# Nanobody variants against a Nocardiaceae anti-sigma regulatory factor

The target is an anti-sigma regulatory factor from Nocardiaceae.

Target sequence: MTERNADHRAVDPARWTHHGHADPSSATILRRRVRRWAASFDVTEDLVDAIELATYEALANVVEHAYTTSDEPGIMTLTAVREDSTITITVVDAGIWKPPDPTPHRRHGLDLAAAVSDHLDLDHSAVGTVVSMTWALD

Starting nanobody, numbered sequentially along the chain: QVQLVESGGGMVQPGGSLRLSCAASGFTVYDYIMSWVRRAPGKGPEWVSTIYSGEDLTNYADSVKGRFTISRDNAKNTLYLQMNSLKPEDTALYYCAAIPPPSGLAHWGQGTQVTVSS

The predicted pose of the binder on its target:
Amino acid sequence: MTERNADHRAVDPARWTHHGHADPSSATILRRRVRRWAASFDVTEDLVDAIELATYEALANVVEHAYTTSDEPGIMTLTAVREDSTITITVVDAGIWKPPDPTPHRRHGLDLAAAVSDHLDLDHSAVGTVVSMTWALD
Amino acid sequence: QVQLVESGGGMVQPGGSLRLSCAASGFTVYDYIMSWVRRAPGKGPEWVSTIYSGEDLTNYADSVKGRFTISRDNAKNTLYLQMNSLKPEDTALYYCAAIPPPSGLAHWGQGTQVTVSS
């Protein structure tokens, strides 16, 4: 057994949500949880790899920016949904208001996620930042 | 479809209290991250408070901690903001929001005005 993740349960439900501090260890744990969850749906390994990669890029983006305006990391939220023939991963940086980022480097942090997802929505508002990534399963 | 309707605003003297309500339809508030945001005259939007989906986890802006309490009533599908010890700087138009939007479209109701002055 070569797995080194913090496995909690064999299979998560078709829809689940996790709230936690925006730190690197939480991002790693959530990346692995999403991969295991995606793999439970009998989809291709290429699709599982794409979902994991995009998810980690979105989580890493939140973690990278969590310390720019506060001494304490904010709360990040991940929601994973399988409905019909789609998988949607949504990453939310909520609970700390940030003005819209005037620099383009935030977009650079999501270029890979956009490249490996079928659709990526990015919404900046007074309630936080929402990144939503979608994959069609056929 | 999805609607968010804020109410409970009004005029109050400094030190007073108000309770705002946000009645939701077309989705279940328990399943979403719900937030209050306010916009003071001539200012940009300011996040106030958040209650997280599926649990009683909450968070507040520093400017309102200890004075404001966010809550929800799942039976009434309604979000609340209890505001105590109100100050003139709390004067603003208050909005609620669901994160992410249940329909894929952001929806900010018309808001409810809170005015704190003598």

Every structure and outcome here is computed, and none comes from a measurement.

## N59Y

What happens when the binder's Asn59, in CDR2, becomes tyrosine?

Prediction: The variant is predicted to bind much more weakly. Asn59 only grazes the target's Gly95, and with tyrosine the binder cannot be placed reliably. The ring may be too bulky here. The starting design remains the parent sequence, on which the next edit is made.

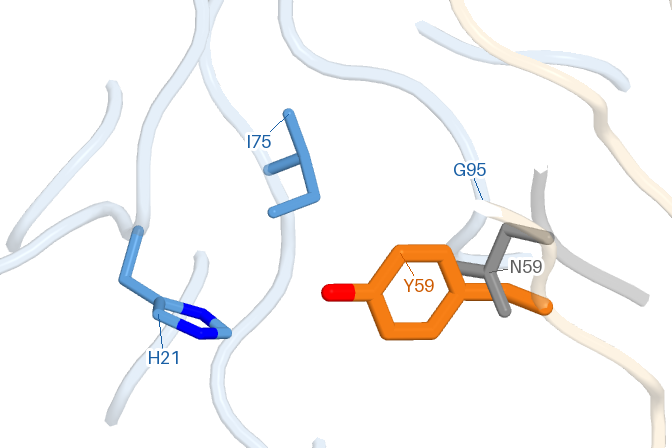
N59Y near target residues His21, Ile75 and Gly95, with the old side chain in gray, the new one in orange and the target's residues in blue. These views use one predicted model apiece and draw its polar contacts as dashes; the description keeps to bonds found in a majority of the models.

## E55N

How does a shorter, neutral asparagine compare with Glu55 in CDR2?

Prediction: This edit is computed to be strongly unfavorable and is dropped. Glu55 rests against the target's His19, whereas the variant has no dependable binding geometry. Glutamate's reach or charge may suit the histidine, but the edit changes both at once.

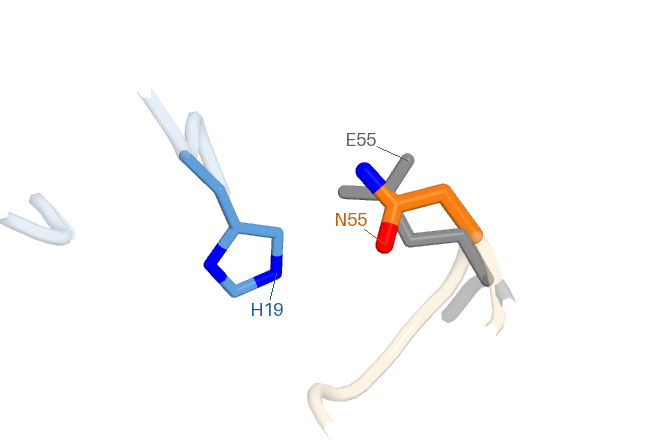
E55N overlaid on the parent's pose, beside the target's His19.

## P101D

What follows from replacing Pro101 in CDR3 with aspartate?

Prediction: Much weaker binding is expected, so proline stays. Pro101 has no lasting contact with the target, yet the modelled complex becomes uncertain without it. Its ring may hold the loop in shape, or a negative charge may be poorly tolerated here.

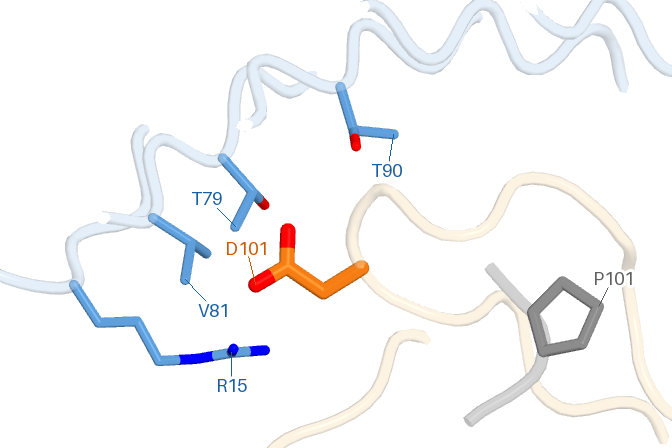
P101D overlaid on the parent's pose, with target residues Arg15, Thr79, Val81 and Thr90.

## Y52F

Phenylalanine is tyrosine without the hydroxyl, so how does it fare at position 52 in CDR2?

Prediction: The binder is predicted to bind far more weakly, and the edit is discarded. Tyr52 lies against the target's His19 and Ile75 and hydrogen-bonds to the backbone of its Ala94. Phe52 yields no trustworthy pose, which suggests that this hydrogen bond helps anchor the loop.

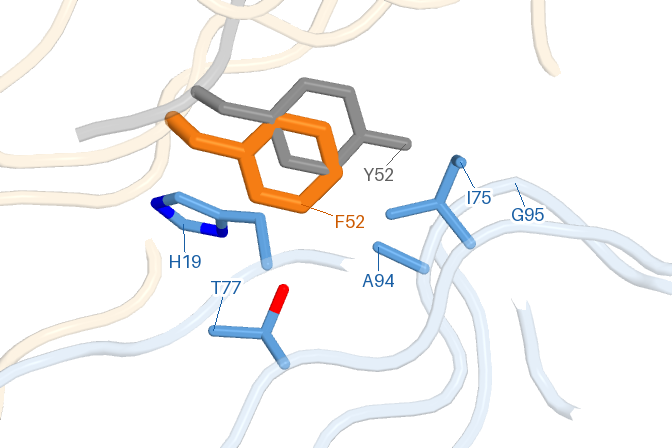
Y52F among target residues His19, Ile75 and Ala94.

## P102E

What does glutamate do in place of Pro102 in CDR3?

Prediction: Computed binding is essentially unchanged. Pro102 makes no consistent contact, while Glu102 packs against the target's Arg15 and Val81, forms a salt bridge with Arg15 and makes a backbone hydrogen bond to Thr90. The binder's Pro101 gains a backbone hydrogen bond to target Thr79, and its Trp47 loses touch with target Ile96. Lost loop rigidity may offset the gains. The parent sequence stands.

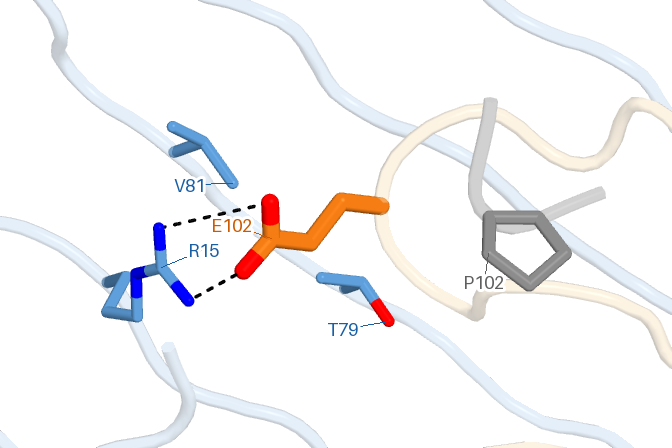
P102E with the old binder overlaid on the new pose, near target residues Arg15, Thr79 and Val81.

## S35G

What if Ser35 in CDR1 is trimmed to glycine?

Prediction: The change is computed to be highly unfavorable, and serine is retained. Ser35 touches Val127 in a target loop, while the variant finds no convincing position. Glycine removes the side chain and may also loosen the binder's backbone.

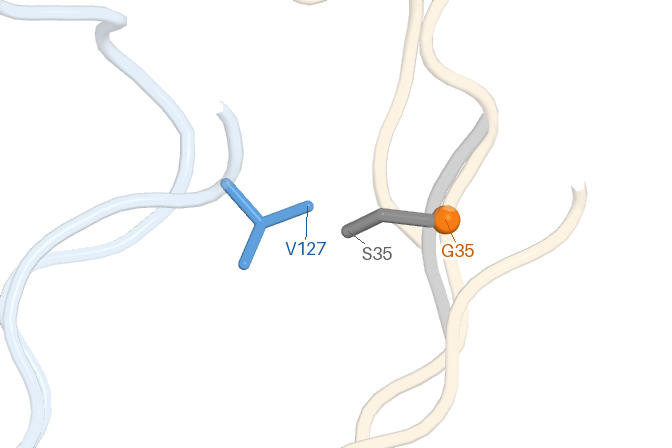
S35G overlaid on the parent's pose, next to the target's Val127.

## A106I

How does the binder respond when Ala106 in CDR3 grows into isoleucine?

Prediction: It is predicted to bind more tightly, and A106I enters the parent sequence. Alanine has no stable contact, but Ile106 reaches the target's Asp123 and Val127. The larger nonpolar side chain plausibly fills space beside the valine, outweighing a lost contact between binder Trp47 and target Ile96.

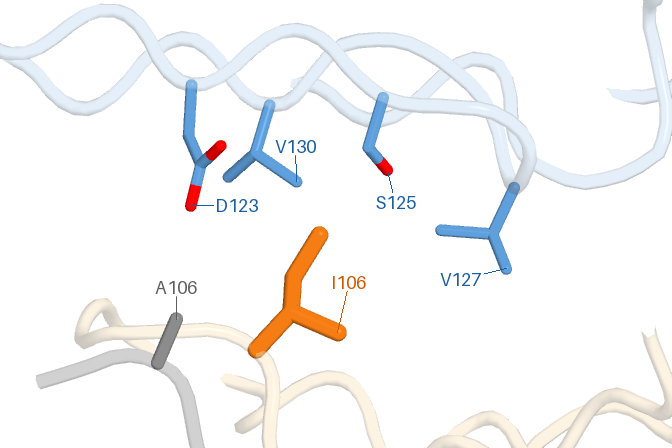
A106I with target residues Asp123, Ser125, Val127 and Val130.

## S103T

What comes of adding a methyl group to Ser103 in CDR3, making it threonine?

Prediction: Modelled binding is far weaker, so the edit is left out. Ser103 has no persistent contact in this parent, and the variant cannot be positioned with confidence. The contacts offer no explanation, though a branched side chain might distort the loop.

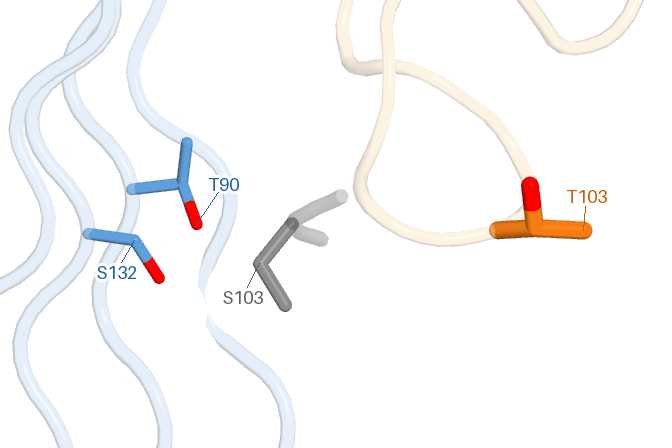
S103T overlaid on the parent's pose, near target residues Thr90 and Ser132.

## P102E on the A106I parent

With Ile106 in place, what does glutamate do at CDR3 position 102?

Prediction: The variant is predicted to bind about as tightly as the parent sequence and is not adopted. Here Pro102 already meets the target's Arg15 and makes a backbone hydrogen bond to its Thr90. Glu102 adds the Arg15 salt bridge and contact with target Val81 but gives up that hydrogen bond, while binder Ser35 leaves target Val127. These changes appear to cancel.

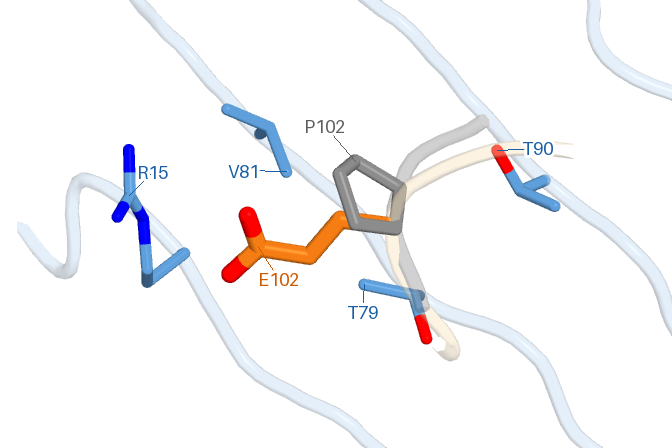
P102E with target residues Arg15, Thr79, Val81 and Thr90.

## P100N

What is the effect of exchanging Pro100 in CDR3 for asparagine?

Prediction: The edit is computed to be strongly favorable and is carried forward with A106I. Neither residue holds a steady contact with the target, so the effect is probably indirect. The binder's Pro102 gains contact with target Thr79, while its Ser35 and Ile106 lose target Val127 and Asp123, respectively. These shifts hardly explain so large a change, but freeing the backbone from proline's ring may let CDR3 settle better.

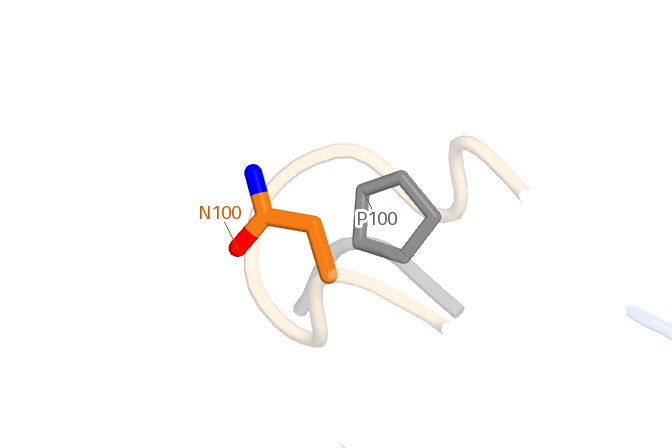
P100N, with no target residue near enough to be drawn.

## Y52M

How does a flexible methionine compare with Tyr52 in CDR2?

Prediction: This variant is predicted to bind much more weakly, and tyrosine stays. Met52 still lies against the target's His19 and Ile75 but lacks the hydrogen bond to its Ala94. Binder Ile33 also loses target His19, while binder Leu57 gains target Gly20. Together with Y52F, this suggests that nonpolar packing cannot make up for the hydroxyl.

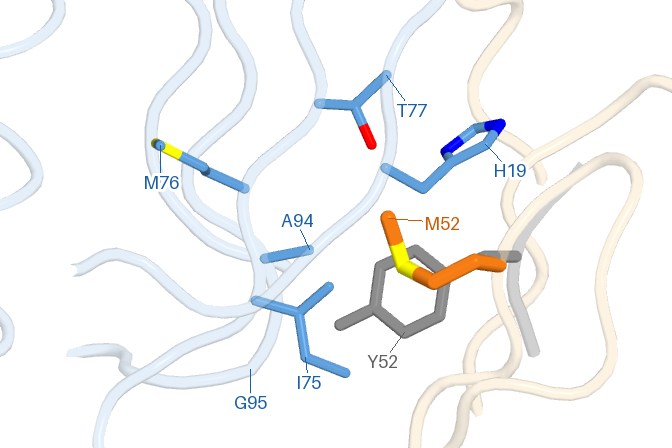
Y52M among target residues His19, Ile75, Thr77 and Ala94.

## S53H

What happens when histidine takes the place of Ser53 in CDR2?

Prediction: The swap is computed to be very unfavorable and is set aside. Ser53 hydrogen-bonds to the target's His19 through both backbone and side chain. His53 keeps the backbone bond and packs against target His19 and Thr17, but its side chain bonds to Thr17 instead.

Elsewhere, binder Ile99, Pro102 and Ile106 gain contact with target Val130, Val81 and Asp123, respectively. However, binder Ile33 loses target His19, and binder Pro101 loses its backbone bond to target Thr79. Serine's close fit seems to matter more than the added packing.

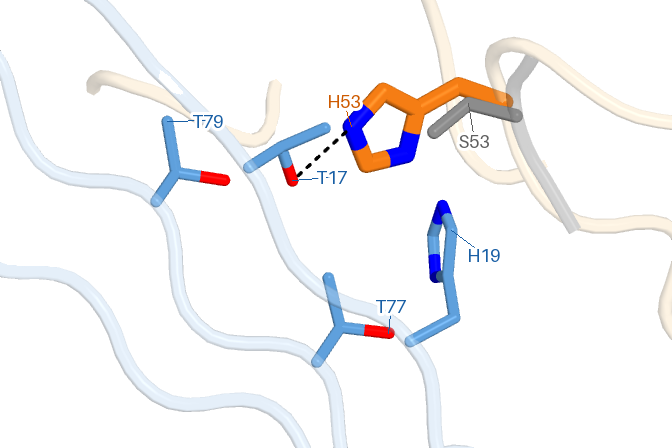
S53H with target residues Thr17, His19, Thr77 and Thr79.

## P102E on the A106I/P100N parent

Now that CDR3 also carries Asn100, how does glutamate fare at position 102?

Prediction: The binder is predicted to bind more tightly, and P102E joins the parent sequence. Like proline, Glu102 touches target Thr79 and makes a backbone hydrogen bond to target Thr90. It also replaces simple packing against the target's Arg15 with a salt bridge and reaches its Val81. Binder Leu57 gains target His19, while binder Lys65 loses a salt bridge with target Glu72. Since the same edit is neutral in the earlier parents, Asn100 may let the loop take advantage of the glutamate.

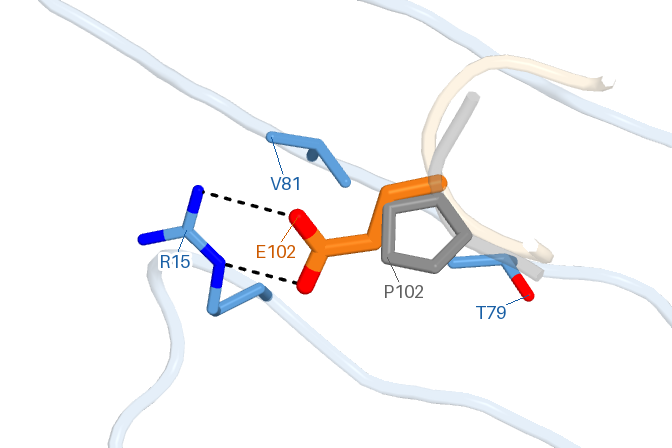
P102E beside target residues Arg15, Thr79 and Val81.

## L57Y

What does an aromatic tyrosine do in place of Leu57 in CDR2?

Prediction: Weaker binding is predicted, so leucine remains. Leu57 sits against the target's His19, whereas Tyr57 meets its Ile75 instead, and binder Tyr52 gains packing against target Ala94. Contact with the histidine may be worth more than these replacements.

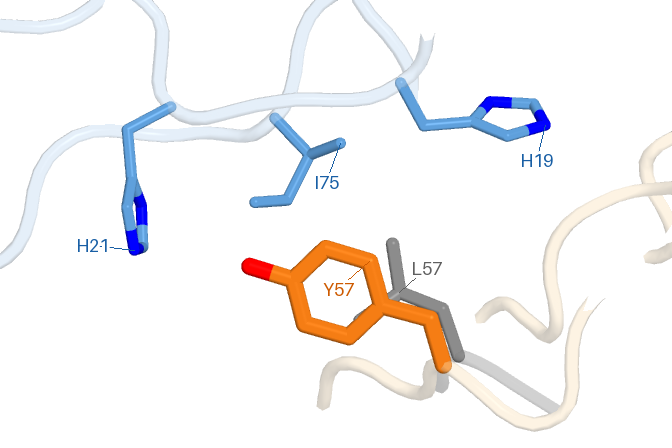
L57Y with target residues His19, His21 and Ile75.

## E102L

What if Glu102 in CDR3 becomes a nonpolar leucine?

Prediction: The edit is computed to be unfavorable, and glutamate is kept. Leu102 packs against the target's Arg15 and Val81 and preserves the backbone hydrogen bond to its Thr90, but loses the salt bridge and the contact with target Thr79. This points to charge pairing as part of glutamate's advantage.

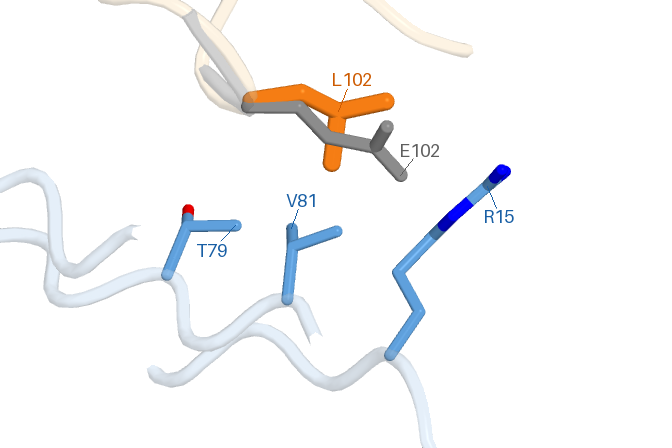
E102L near target residues Arg15, Thr79 and Val81.

## P100N/P102E/A106I

The best design in the series carries P100N/P102E/A106I, all in CDR3. It is predicted to bind far more tightly than the starting nanobody, and its interface is modelled with confidence.

Final sequence: QVQLVESGGGMVQPGGSLRLSCAASGFTVYDYIMSWVRRAPGKGPEWVSTIYSGEDLTNYADSVKGRFTISRDNAKNTLYLQMNSLKPEDTALYYCAAINPESGLIHWGQGTQVTVSS

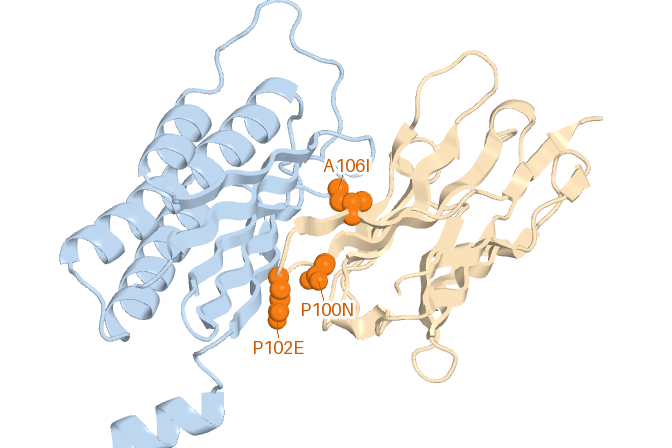
The whole final complex, with the target in pale blue, the binder in pale orange and the side chains of P100N/P102E/A106I as orange spheres.

## What this target wants from a binder

In CDR2, the predictions favor specific hydrogen bonds and close packing around the target's His19. That means tyrosine at binder position 52 to bond with the backbone of target Ala94, a small serine at 53 to bond with His19, and Glu55 and Leu57 resting against that histidine.

In CDR3, they favor asparagine over proline at 100 and, in that setting, an acidic side chain at 102 facing target Arg15. A larger nonpolar residue is preferred at 106, where isoleucine joins binder Ile99 against target Val127 and Val130. Binder Pro101 and Ser103 are best retained, and in the final model they make backbone hydrogen bonds to target Thr79 and Ser132. The binder's Ile33, Val37, Pro45, Trp47 and Trp108 supply further packing, although they, like Ile99, are not varied here.

The predictions disfavor removing the binder's hydroxyl at 52, placing larger rings at 53, 57 or 59, and introducing glycine at 35, asparagine at 55, aspartate at 101, leucine at 102 or threonine at 103. They also caution against judging an edit by its contacts alone, since added contacts can accompany weaker predicted binding, and a residue with no steady contact can matter greatly.